A lysine on a short helix, flanked by strands that carry valines and acidic side chains, marked the binding site on the target, small ribosomal subunit protein uS4. The binder was a nanobody, numbered sequentially along its chain. All structures and outcomes came from computational prediction and may not reflect real binding.

Target sequence: MHLREKQKVKKTYGLQEKQFRNYFEKAERMKGVTGENLLQLLERRLDNVVYRMGIAASRTEARQVVGHKHVSVNGKPVNIPSYLVKPGDVVAVRDGAKEHLRIKGALDAASRRGFPSWVEVDAGKQSGVFQSVPDRSDLPSDINENLIVELYSK

Starting nanobody: QVQLVETGGGLVQAGGSLRLSCAASGNTSGISFMGWYRQAPGKQRELVAAIATYGGAVYADSVQGRFTISRDNAKNAVYLQMNSLTPEDTAVYFCNATVFRGGRPRPSENYWGQGTQVTVSS

Each variant carried one binder mutation and was compared with the baseline, the best design up to that point.

## Ala57 to Leu

Ala57 to Leu weakened predicted binding. This CDR2 alanine had only grazed the target's Asn74 and Gly75. With leucine, a backbone hydrogen bond formed to Gly75 and binder Tyr54 settled against target Gly88, but binder Ala52 left target Val129. These contacts did not clearly explain the decline.

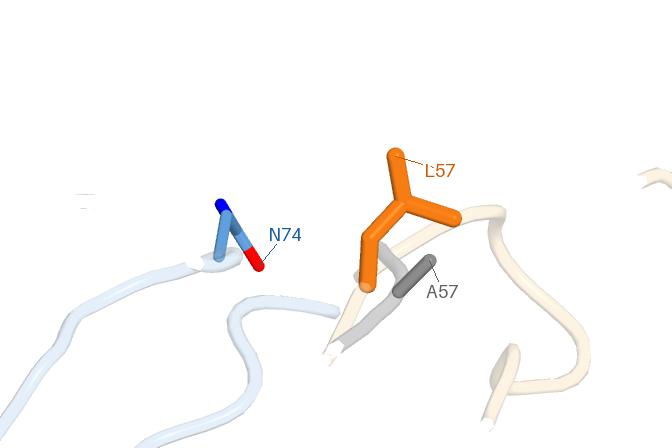
Ala57 to Leu near Asn74, with the old side chain in gray, the new one in orange and the target in blue. The close-ups each come from a single predicted structure, whose polar contacts are dashed; the text goes by what most predictions agree on, which may be fewer bonds.

## Tyr54 to Trp

The Tyr54 to Trp variant was predicted to engage the target much less strongly than the baseline. Both rings at this CDR2 position barely reached target Gly88, and binder Phe100 gained packing against target Asp122. The larger ring found no new partner, but the size of the loss was unexplained.

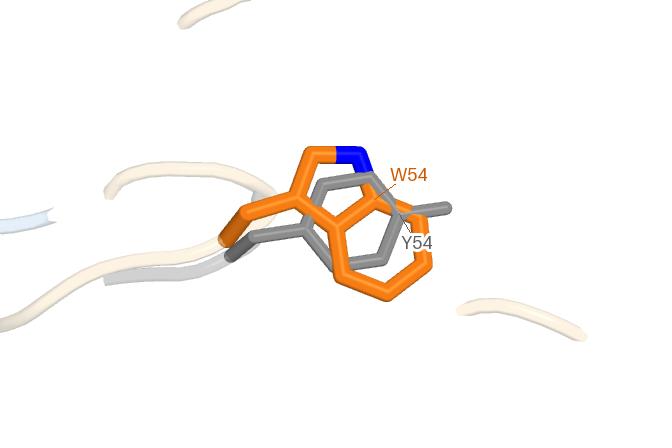
Tyr54 to Trp, with no target residue close enough to be drawn.

## Phe100 to His

Swapping Phe100 for His gave a weaker binder in the model. Histidine kept this CDR3 position's packing against target Glu120 and Val121 and added hydrogen bonds to Glu120 and the Val121 backbone. However, binder Ser32 lost its hydrogen bond to Glu120, and binder Asn110 its bond to target Asp122. The new polar contacts apparently did not repay those losses.

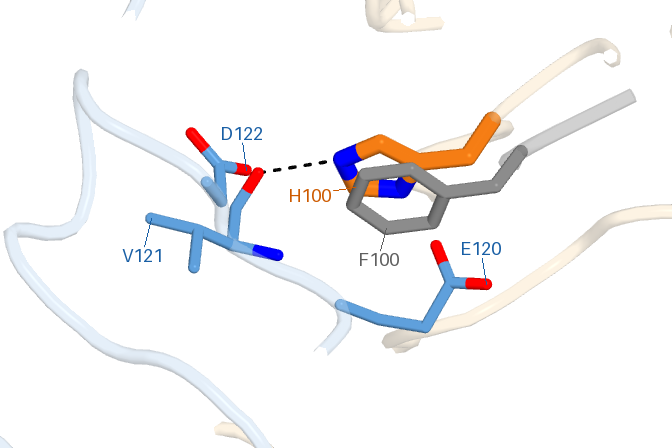
Phe100 to His beside target Glu120, Val121 and Asp122.

## Phe33 to His

When Phe33 was mutated to His, the predicted complex was far weaker. The CDR1 phenylalanine had covered target Val90, Lys125, Ser127, Gly128 and Val129, whereas the variant could not be placed reliably. A polar ring probably suited this valine-rich patch poorly.

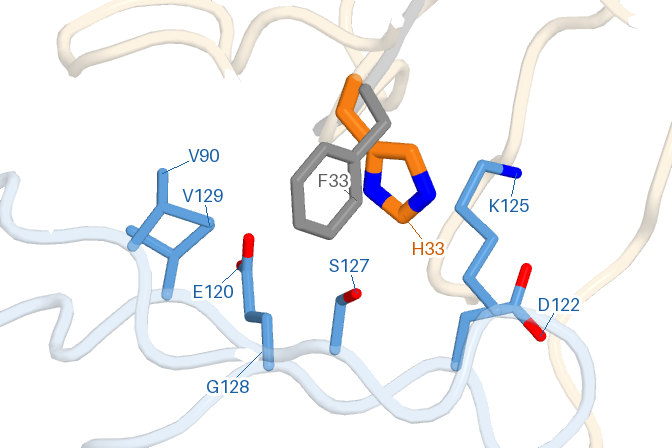
Phe33 to His, overlaid on the earlier pose, near target Val90, Lys125, Ser127 and Val129.

## Ala52 to Ile

Changing Ala52 to Ile greatly loosened the binder's computed hold. The CDR2 alanine had rested against target Val129, and with isoleucine no dependable binding pose emerged. There may have been too little room for a branched side chain.

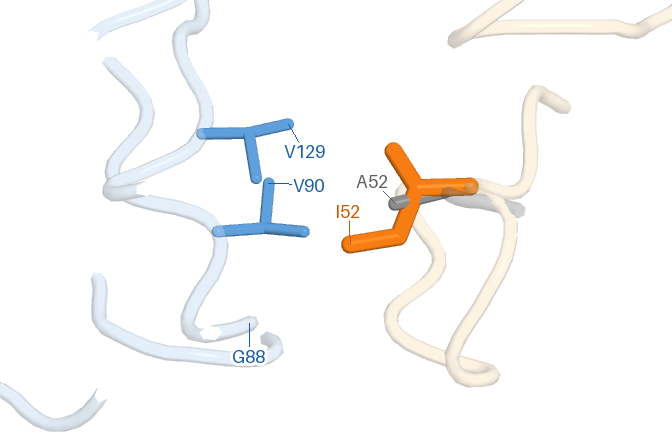
Ala52 to Ile near target Gly88, Val90 and Val129.

## Ser32 to Lys

Ser32 to Lys probably made a worse binder, according to the prediction. The CDR1 serine's hydrogen bond to target Glu120 gave way to packing and a salt bridge with the same residue, while binder Asn110 lost its bond to target Asp122. Despite its complementary charge, the long lysine may have disturbed the neighboring polar network.

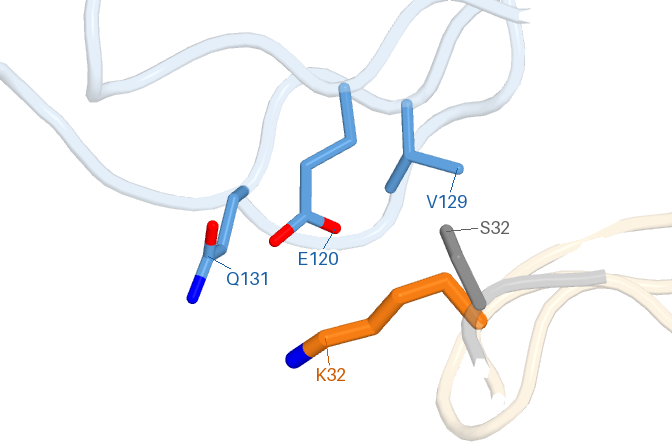
Ser32 to Lys near target Glu120, Val129 and Gln131.

## Gly56 to Tyr

Gly56 to Tyr sharply weakened predicted binding. The CDR2 glycine had formed a backbone-to-backbone hydrogen bond with target Gly88, but the model gave the variant no trustworthy placement. So close an approach of the two chains probably left no space for a ring.

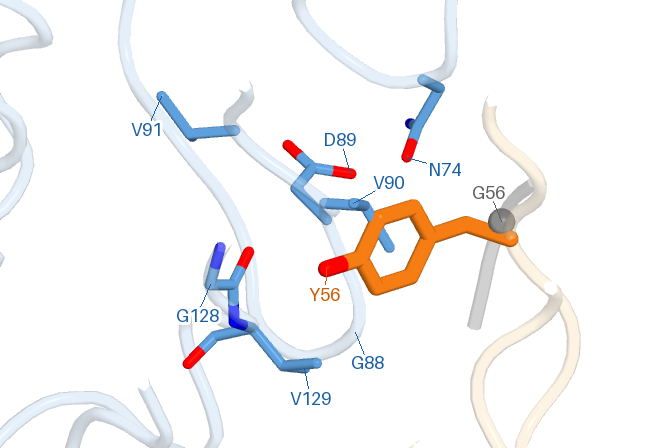
Gly56 to Tyr, overlaid on the earlier pose, near target Asn74, Gly88, Val90 and Val129.

## Arg104 to Gly

The Arg104 to Gly variant was expected to engage the target far less strongly than the baseline, and its position on the target was uncertain. The arginine had only brushed target Ser117, which did not account for the effect. Glycine may have made CDR3 too flexible, or removed a useful positive charge.

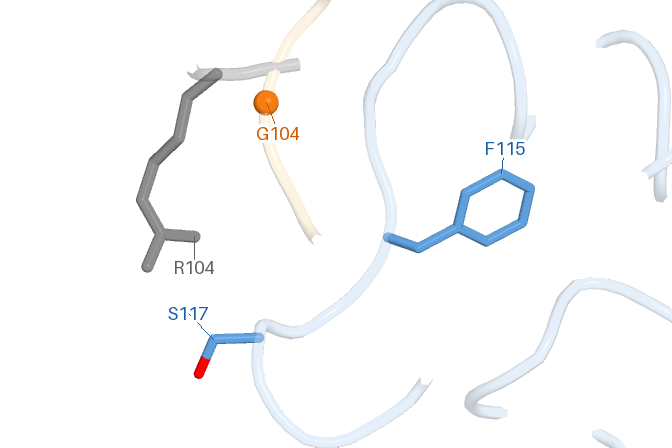
Arg104 to Gly near target Phe115 and Ser117.

## Phe33 to Met

Replacing Phe33 with Met gave a stronger predicted binder, which became the baseline. Methionine kept the packing against target Val90 and Val129 but gave up the ring's contacts with Lys125, Ser127 and Gly128. Binder Ser108 gained a hydrogen bond to target Asp122. Given the histidine result, nonpolar character seemed to matter more here than a ring, and a flexible chain may have fitted the valines better.

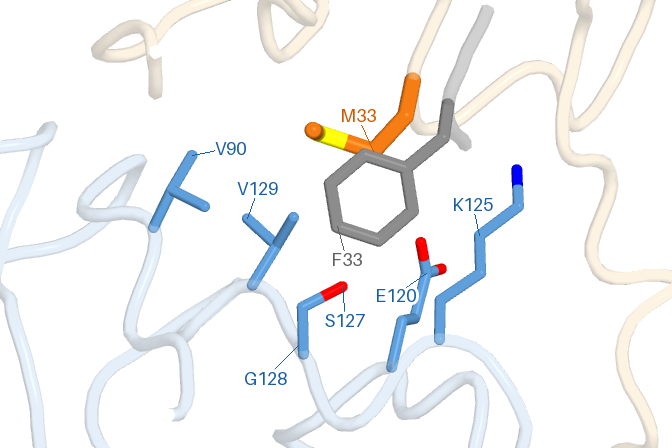
Phe33 to Met near target Val90, Lys125, Ser127 and Val129.

## Val58 to Ala

With Val58 mutated to Ala, the modelled complex was much weaker. The CDR2 valine had lain against target Gly75 and Val90, whereas alanine made only marginal contact with them and with Ala92. The shorter side chain probably left this nonpolar surface underfilled.

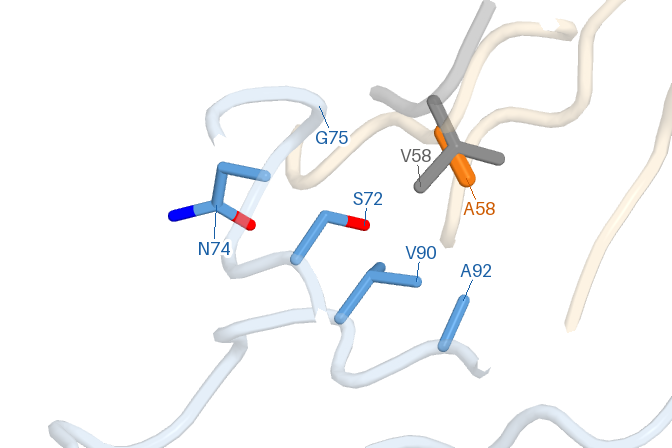
Val58 to Ala near target Gly75, Val90 and Ala92.

## Tyr54 to Arg

Changing Tyr54 to Arg tightened the predicted hold, and the mutation joined Met33 in the baseline. Where tyrosine had scarcely reached target Gly88, arginine packed against Pro87 and Gly88 and hydrogen-bonded to the Pro87 backbone. Binder Ala52 lost contact with target Val129, and binder Gly56 its bond to Gly88. A long, flexible donor apparently reached this loop as neither tyrosine nor tryptophan could.

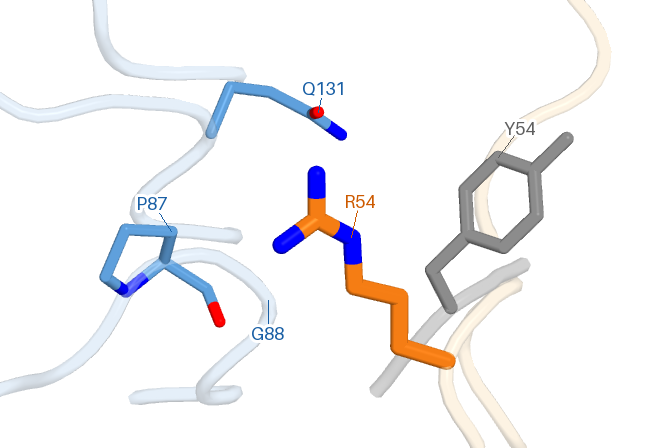
Tyr54 to Arg near target Pro87, Gly88 and Gln131.

## Met33 to Glu

Met33 to Glu was predicted to make a much worse binder. Methionine's packing against target Val90 and Val129 dwindled to glancing contacts, and no salt bridge formed with nearby Lys125. Binder Arg54 also stopped packing against target Pro87 and Gly88. As with histidine, a polar group seemed ill suited to the valines.

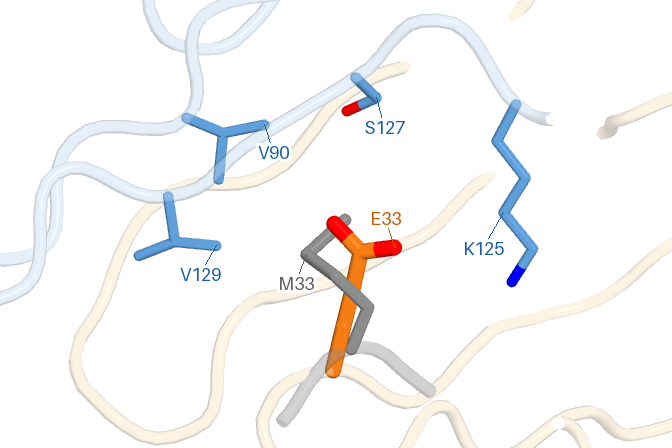
Met33 to Glu near target Val90, Lys125, Ser127 and Val129.

## Ser32 to Asp

Ser32 to Asp greatly weakened computed binding. Aspartate hydrogen-bonded to target Gln131, but it replaced serine's bond to Glu120 with two negative charges close together. Binder Ser108 also lost its contacts with target Asp122. Repulsion was a likely cause, and the lysine result also pointed to a small, neutral donor here.

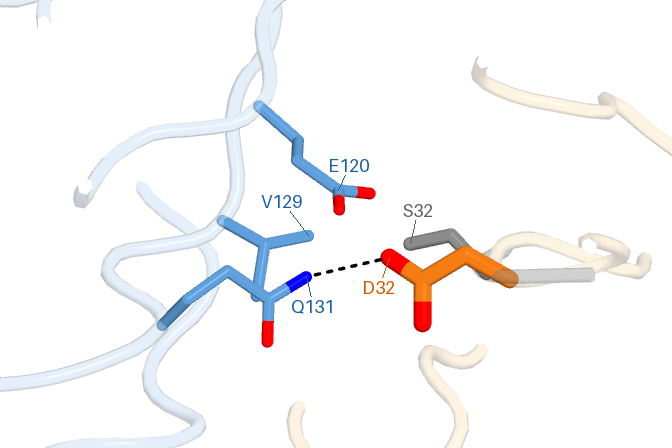
Ser32 to Asp near target Glu120, Val129 and Gln131.

## Gly56 to Thr

The Gly56 to Thr variant engaged the target far less strongly than the baseline in the prediction. Glycine had by then only skimmed target Asn74 and Val90. Threonine packed against both and hydrogen-bonded to the Gly88 backbone, but binder Ala57 and Asp61 lost their backbone bonds to target Gly75 and Asp95, respectively. The branched side chain may have displaced this stretch of the binder.

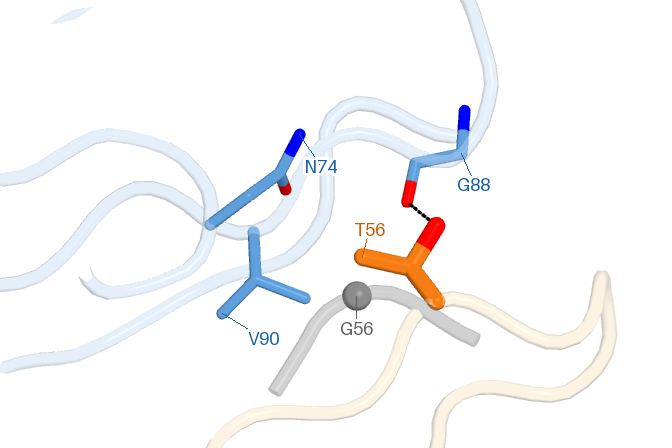
Gly56 to Thr near target Asn74, Gly88 and Val90.

## Ala50 to Phe

Exchanging Ala50 for Phe produced a stronger binder in the model and was carried forward with Met33 and Arg54. The CDR2 alanine had made no consistent target contact, whereas the ring packed against target Val90, Lys125 and Ser127. Binder Met33 left Val90, while binder Val58, Thr98 and Pro105 gained packing against target Ala92, Asp122 and Gly114, respectively. The ring probably filled vacant space, covering surface that Phe33 had once contacted.

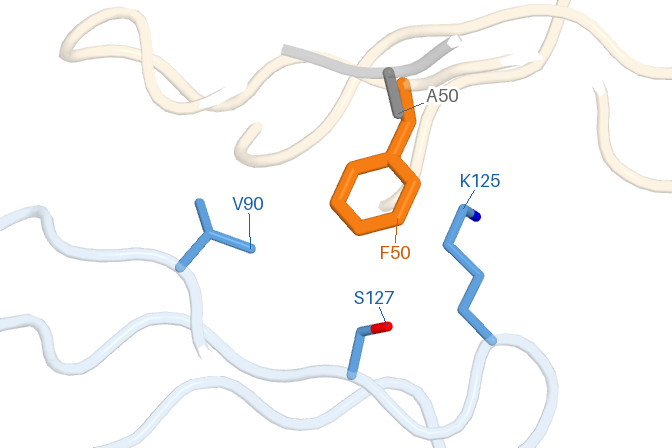
Ala50 to Phe near target Val90, Lys125 and Ser127.

## Gly56 to Ser

When Gly56 was mutated to Ser, the predicted complex was about as tight as before, and the baseline kept glycine. Serine packed against target Asn74 and Val90, which glycine had barely reached, and hydrogen-bonded to Asn74. Binder Ala57 lost its backbone bond to target Gly75, perhaps cancelling the gain. The position appeared to tolerate a small side chain, though not threonine or tyrosine.

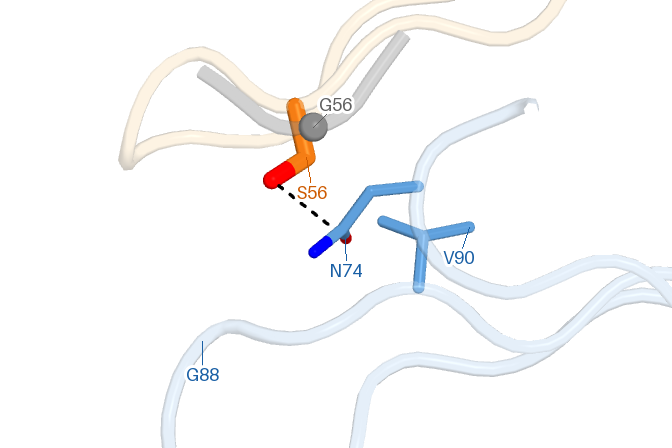
Gly56 to Ser near target Asn74, Gly88 and Val90.

## Final design and site preferences

The best design combined Phe33 to Met, Tyr54 to Arg and Ala50 to Phe. It was predicted to bind far better than the starting nanobody, with a confidently modelled interface.

Final nanobody: QVQLVETGGGLVQAGGSLRLSCAASGNTSGISMMGWYRQAPGKQRELVAFIATRGGAVYADSVQGRFTISRDNAKNAVYLQMNSLTPEDTAVYFCNATVFRGGRPRPSENYWGQGTQVTVSS

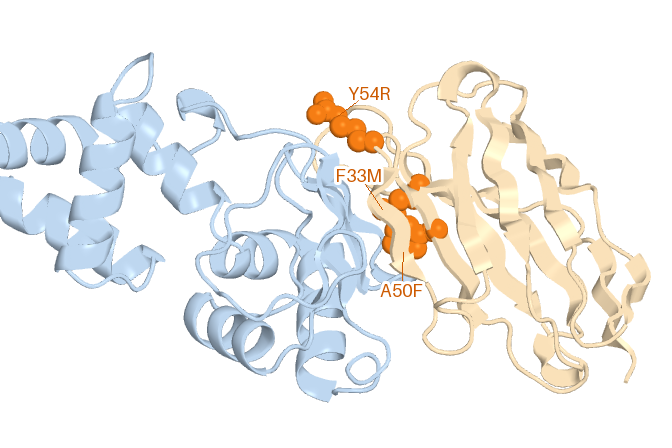
The final complex, with the target in pale blue, the binder in pale orange and the mutated side chains as orange spheres.

The predictions favored nonpolar cover for the target's strands: binder Met33 on Val129, Phe50 on Val90 and the adjoining Lys125 and Ser127, Val58 on Ala92, and Phe100 on Glu120 and Val121. A flexible arginine at binder position 54 suited the target loop around Gly88.

Polar contacts completed the modelled interface. Binder Ser32 hydrogen-bonded to target Glu120, while binder Asn96, Thr98 and Asn110 held target Lys125, the last two also bonding to Asp122, although these three were never varied. Binder Arg104 and Arg106 formed salt bridges with target Asp138 and Glu120, respectively.

The predictions favored keeping the binder small at positions 52, 56 and 57. They disfavored polar side chains at 33 and 100, either charge at 32, tryptophan at 54, and trimming Val58 or Arg104. An added hydrogen bond or salt bridge often failed to help when existing bonds were lost nearby.